# Fitting a nanobody to an alphaproteobacterial nucleotidyltransferase

A tryptophan in one of the target's helices is the landmark of this site, and the starting nanobody meets it with both its framework and its third binding loop, CDR3. The target is a nucleotidyltransferase from Alphaproteobacteria. All structures here are predicted, and every outcome is computed from them rather than measured.

Target sequence: MDSPFVVRKDNESEALNEEQRQALLVRFIREDSQLMDVLEGLRALDLPDWRLVSGALYQTVWNRLTGRPQGHGIKDYDVAYFDLSDRSWDAEDAVIKRVDEALPAWKGRIEVRNQARVHLWYREKFGGAYPELTGTDESLENYMCTTHAVAVRLEADDTLSVAAPFGLADIFALTIRPCHKLESNRTHYAKKARRMSRLWPELKILHWETGEPVRPELLD

Starting nanobody: EVQLVESGGGVVQPGGSLRLSCAASGFTIEYFGLYWYRQAAGIERELIAAITRAGQTKYVDSVKGRFTISRDNSENTMYLQMNSLRAEDTGLYYCARIYNPTLIVDDEEFIQSWGQGTLVTVSS

Numbering runs sequentially along each chain and follows no antibody scheme. Each candidate makes one swap in the baseline, the best design so far.

## The CDR1 and CDR2 side

Q: The binder's Ala54, in CDR2, only grazes the target's Gly108. How does A54Q fare?

A: It outperforms the starting design in silico and becomes the baseline. Gln54 forms hydrogen bonds with the target's Asp76 and the backbone of Gly108, probably because its longer polar side chain reaches partners that a methyl group cannot. CDR1 also shifts: the binder's Gly26 and Phe27 gain contact with the target's Trp89, while the binder's Tyr31 trades contacts with Asp93 and Lys97 for a hydrogen bond to Asp100. The gain may therefore not be wholly local.

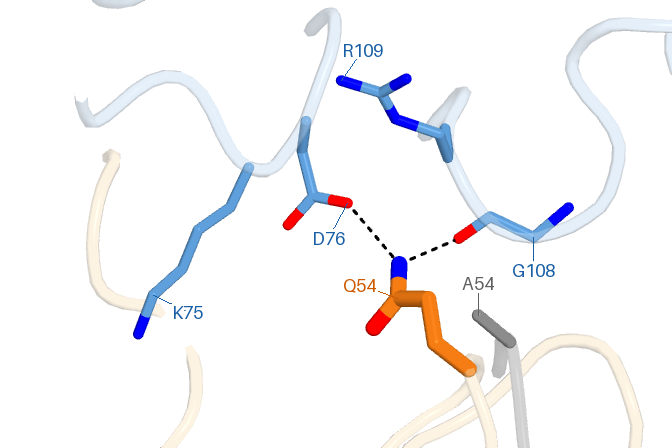
A54Q is shown with the old side chain gray, the new one orange and target residues, including Asp76 and Gly108, blue. In every panel, a dashed line is a polar contact in that particular model; only those that persist from model to model count as bonds in the text.

Q: Phe27 in CDR1 rests against the target's Trp89. What happens with F27L?

A: This candidate scores far below the baseline. The prediction yields no reliable pose, so there are no new contacts to read. Leucine is still hydrophobic, which suggests that the broad aromatic ring matters, either against the tryptophan or in shaping CDR1.

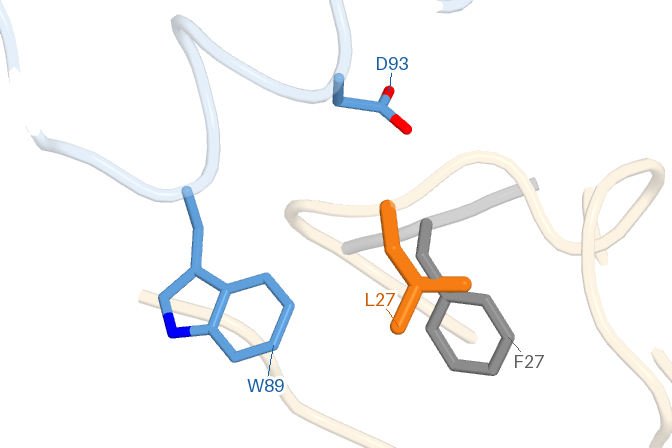
F27L is shown beside the target's Trp89 and Asp93.

Q: Arg53 in CDR2 forms salt bridges with the target's Asp76 and Glu111 and a hydrogen bond to the backbone of Ile110. Where does R53N land?

A: It underperforms by a wide margin in silico, and the nanobody cannot be placed with confidence. Asparagine is short and neutral, so it probably lacks both the reach and the charge to engage these acidic residues.

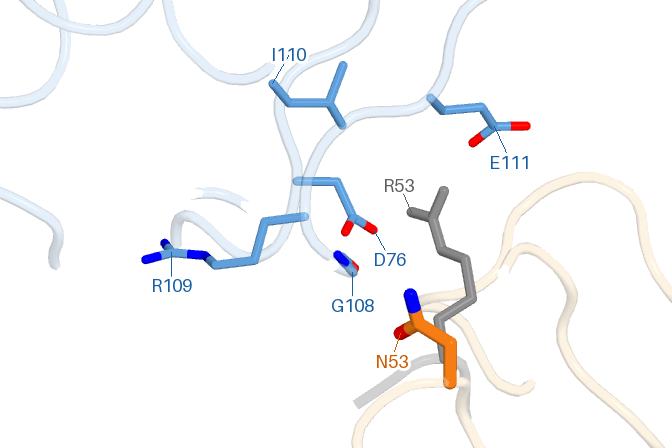
R53N is laid onto the baseline's pose near the target's Asp76, Ile110 and Glu111.

## CDR3, CDR2 and the surfaces they face

Q: Val105 in CDR3 makes only glancing contact with the target's Ser54, Gly55, Tyr58, Asp78 and Lys192. What does V105E do?

A: It scores above the baseline and is carried forward, making A54Q+V105E the new baseline. Glu105 lies against the target's Lys192 and Arg195 and forms salt bridges with them. The likely benefit is that a loosely engaged hydrophobic group gives way to a charge that complements this basic helix. Elsewhere, the backbone of the binder's Glu109 gains a hydrogen bond to the target's Lys125, although the binder's Asp106 now sits near the target's similarly charged Glu111.

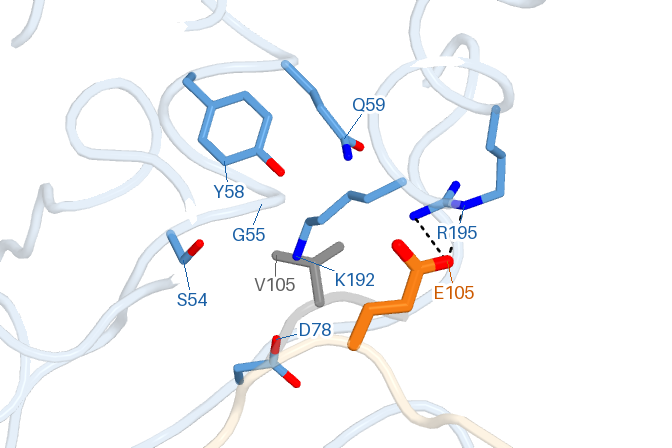
V105E is shown among target residues including Tyr58, Asp78, Lys192 and Arg195.

Q: In this baseline, the binder's Arg53 pairs with the target's Asp76 and Glu111 and hydrogen-bonds to the backbone of Gly108. How does R53T compare?

A: The swap underperforms in silico. Thr53 keeps the contact and hydrogen bond with Gly108, but the salt bridges vanish, and the binder's Gln54 loses its own bond to that glycine. A neutral hydrogen bond apparently cannot stand in for the charge pairing.

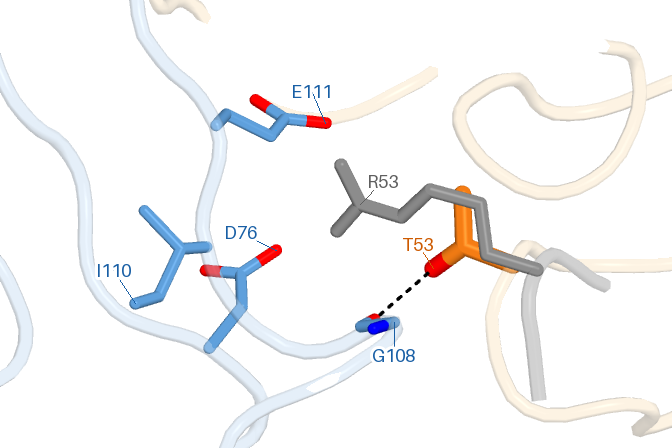
R53T is shown with the target's Asp76, Gly108 and Glu111.

Q: Asn100 in CDR3 just brushes the target's Arg113. What follows from N100L?

A: The candidate falls far below the baseline, with no trustworthy model of the complex. So faint a contact does not explain the loss. Asparagine may support the shape of CDR3 in a way that leucine cannot.

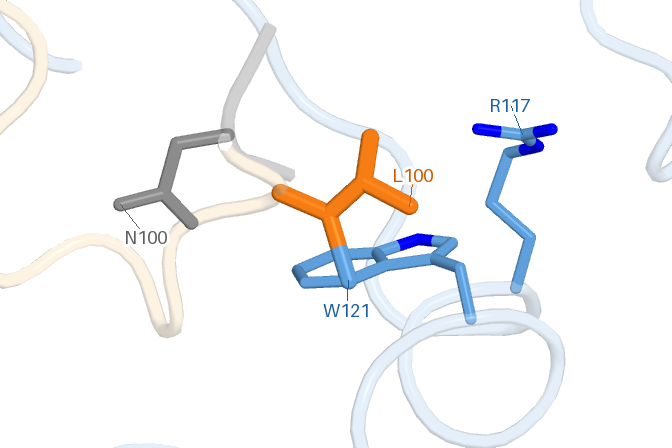
N100L is shown near the target's Arg117 and Trp121.

Q: The binder's Ile104 nestles against the target's Tyr143 and Met144. How does I104F perform?

A: It scores below the baseline. Phe104 keeps those partners and also reaches the target's Asn142 and Asn185. However, the binder's Glu105 loses its salt bridge to Lys192, and its Glu109 loses the backbone bond to Lys125. The bulkier ring may nudge the loop away from useful contacts.

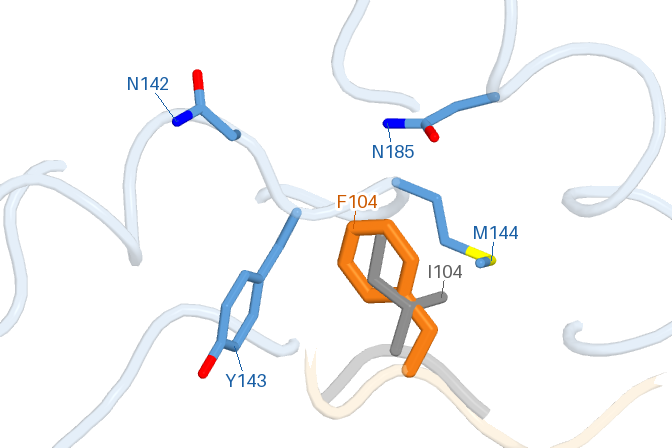
I104F is shown with the target's Asn142, Tyr143, Met144 and Asn185.

Q: With Glu105 in the binder, its Arg53 bridges the target's Asp76 and Glu111 and lies against Gly108. What does R53N do in this setting?

A: Once more it underperforms heavily in silico. This time there is a pose to inspect, in which Asn53 scarcely reaches those residues and the binder's Gln54 loses its hydrogen bond to Gly108. That supports the inference that this position needs length and positive charge.

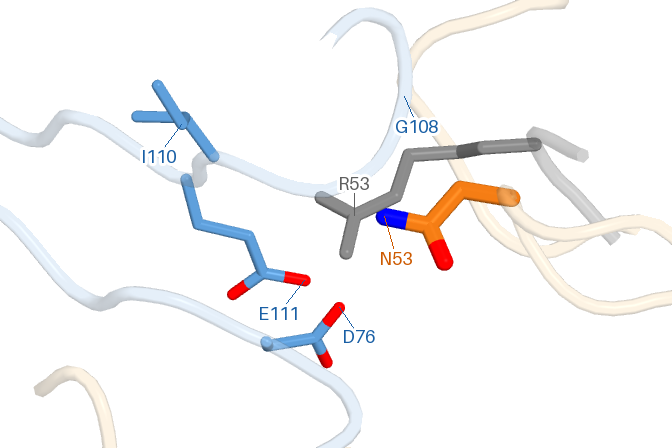
R53N is shown beside the target's Asp76, Gly108 and Glu111.

Q: I104Y puts a ring with a hydroxyl where the binder's Ile104 meets the target's Tyr143 and Met144. What is the result?

A: This candidate ends up below the baseline. Tyr104 retains the packing and adds a hydrogen bond to the backbone of the target's Asn142, but the binder's Glu109 again loses its bond to Lys125. Both aromatic swaps share that loss, suggesting that the smaller isoleucine lets CDR3 sit better.

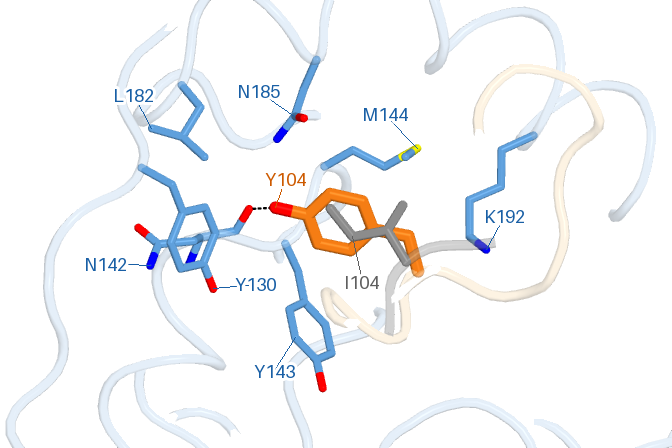
I104Y is shown among target residues including Asn142, Tyr143 and Met144.

## The end of CDR3 and the shorter loops

Q: Gln112, late in CDR3, leans on the target's Lys125. How does Q112Y fare?

A: It underperforms the baseline in silico. Tyr112 touches the target's Trp121, Glu124 and Lys125 and hydrogen-bonds to Glu124, yet the bond from the binder's Glu109 to Lys125 disappears here too. The ring may disturb the fit around that lysine by more than its added contacts repay.

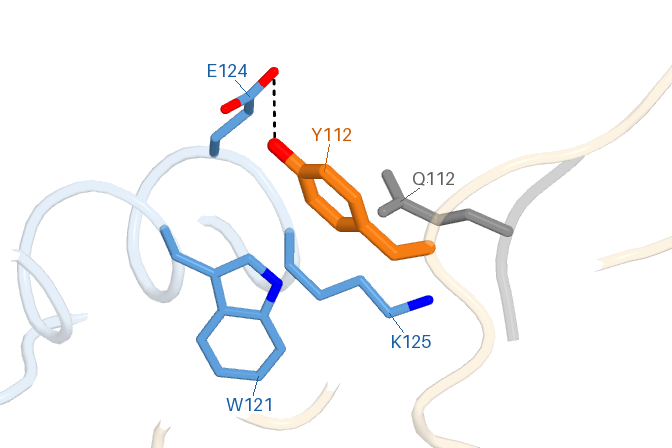
Q112Y is shown with the target's Trp121, Glu124 and Lys125.

Q: The binder's Arg53 contacts the target's Asp76, Gly108 and Glu111. What comes of R53E?

A: It scores far below the baseline, and the prediction settles on no dependable pose. The likely cause is that glutamate both removes the salt bridges and brings a negative charge toward an acidic patch.

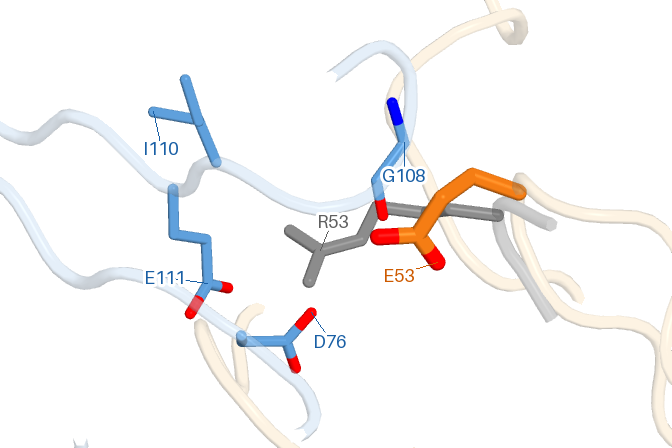
R53E is laid onto the baseline's pose near the target's Asp76, Gly108 and Glu111.

Q: Gly26 in CDR1 hydrogen-bonds through its backbone to the target's Trp89. Where does G26L land?

A: It scores below the baseline. Leu26 loses that bond and only skims the target's Trp89 and Asp90. The binder's Thr28 gains hydrogen bonding to Asp93, but its Phe32 leaves Trp89, its Tyr31 loses the bond to Asp100, and its Glu105 loses the salt bridge to Lys192. Glycine probably permits a close approach or backbone shape that leucine does not.

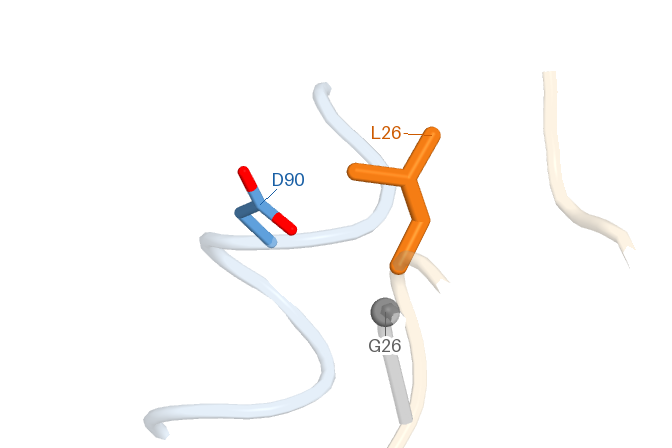
G26L is shown beside the target's Asp90.

Q: R53Y places an aromatic side chain where the binder's Arg53 pairs with the target's Asp76 and Glu111. How does it compare?

A: The candidate underperforms sharply in silico. Tyr53 lies against the target's Asp76, Gly108 and Glu111 and hydrogen-bonds to Asp76, but it forms no salt bridge, and the binder's Gln54 loses its bond to Gly108. Filling the space seems insufficient without the charge.

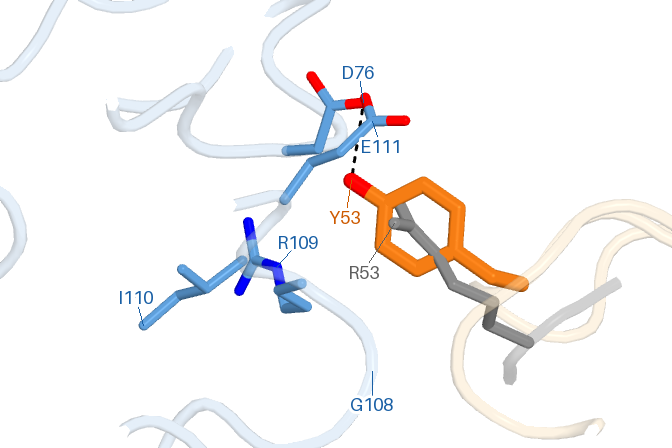
R53Y is shown among target residues including Asp76, Gly108 and Glu111.

## The body of CDR3

Q: The binder's Thr102 sits against the target's Tyr130. What does T102V do?

A: It drops far below the baseline, leaving the binding pose uncertain. Valine is nearly the same shape as threonine, with a methyl replacing the hydroxyl. That hydroxyl may help organize the loop, though the contact with Tyr130 alone does not explain the result.

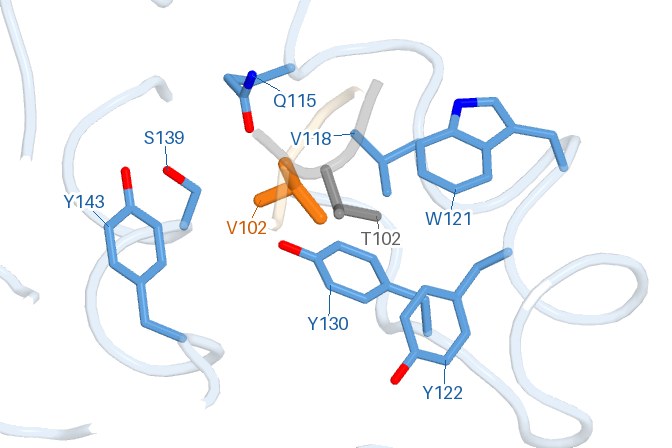
T102V is shown among target residues including Trp121, Tyr122 and Tyr130.

Q: The binder's Glu105 forms salt bridges with the target's Lys192 and Arg195. What happens with E105H?

A: This swap underperforms by a large margin in silico. His105 turns instead to the target's Phe126 and Met144 and hydrogen-bonds to Asn185. Farther away, the binder's Arg53 loses its salt bridge to Glu111 and its Gly26 loses the bond to Trp89. Giving up the charge pairing for new partners appears to shift the wider interface.

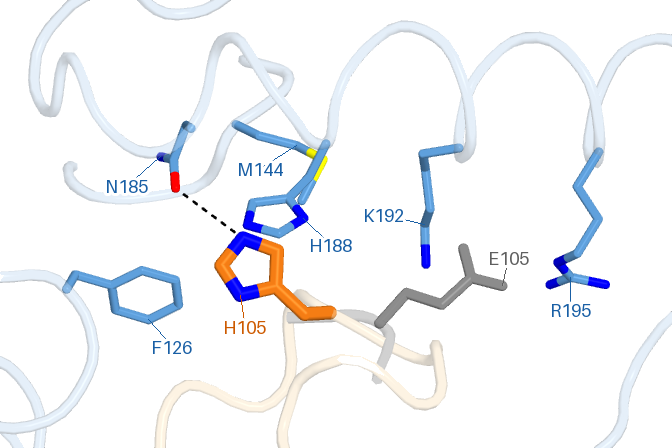
E105H is shown with target residues including Phe126, Met144, Asn185, Lys192 and Arg195.

Q: The binder's Tyr99 fits among the target's Trp89, Glu92, Arg113 and Trp121, hydrogen-bonding to Glu92 and Arg117. How does Y99I perform?

A: It scores far below the baseline, and no convincing pose emerges. Isoleucine offers neither a flat ring nor a hydroxyl, and this partly aromatic, partly charged site probably uses both, though the swap cannot separate their roles.

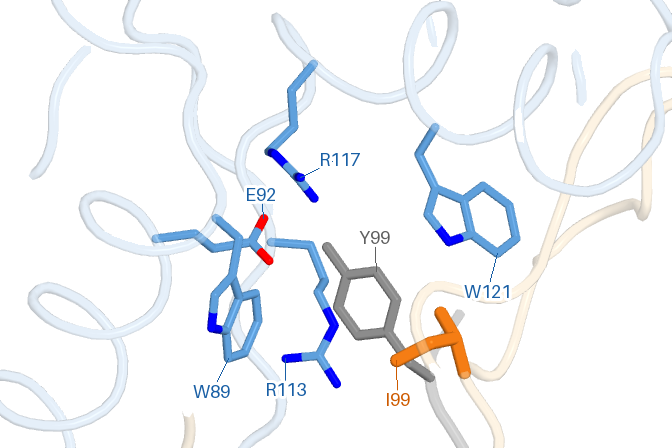
Y99I is laid onto the baseline's pose among the target's Trp89, Glu92, Arg113, Arg117 and Trp121.

## The whole interface

The best design is A54Q+V105E, which scores far above the starting nanobody and has a confidently predicted interface.

Final sequence: EVQLVESGGGVVQPGGSLRLSCAASGFTIEYFGLYWYRQAAGIERELIAAITRQGQTKYVDSVKGRFTISRDNSENTMYLQMNSLRAEDTGLYYCARIYNPTLIEDDEEFIQSWGQGTLVTVSS

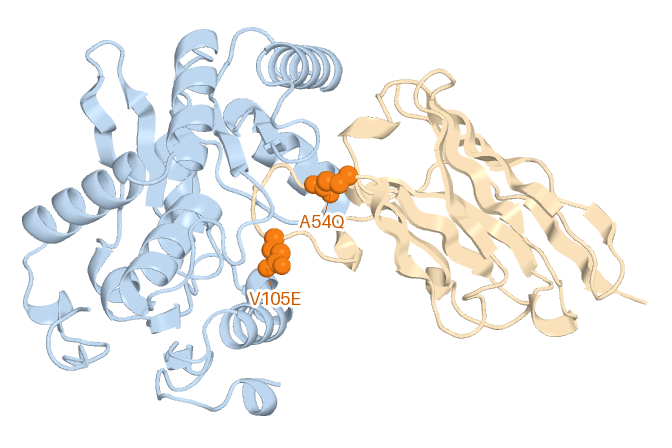
The final complex is shown with the target pale blue, the binder pale orange and the side chains changed by A54Q+V105E as orange spheres.

The predictions favor a binder that complements the target's oppositely charged patches. The binder's Arg53 serves the acidic Asp76 and Glu111, and its Glu105 serves the basic Lys192 and Arg195. At binder position 54, glutamine is favored over alanine, and its hydrogen bond to the target's Gly108 backbone persists in the final model.

Around the target's Trp89, the models prefer the binder's aromatic Phe27 and Tyr99, with Gly26 left small. Within CDR3 they favor polar Asn100 and Thr102, despite their modest contacts, and aliphatic Ile104 against the target's Tyr143 and Met144.

For predicted binding, the swaps to avoid are those that remove the charge at binder position 53 or 105, take the ring from 27 or 99, make 100 or 102 hydrophobic, or add bulk at 26, 104 or 112. The rings tried at 104 and 112 touch more of the target yet score lower, so a new contact should be weighed against what the rest of the interface loses.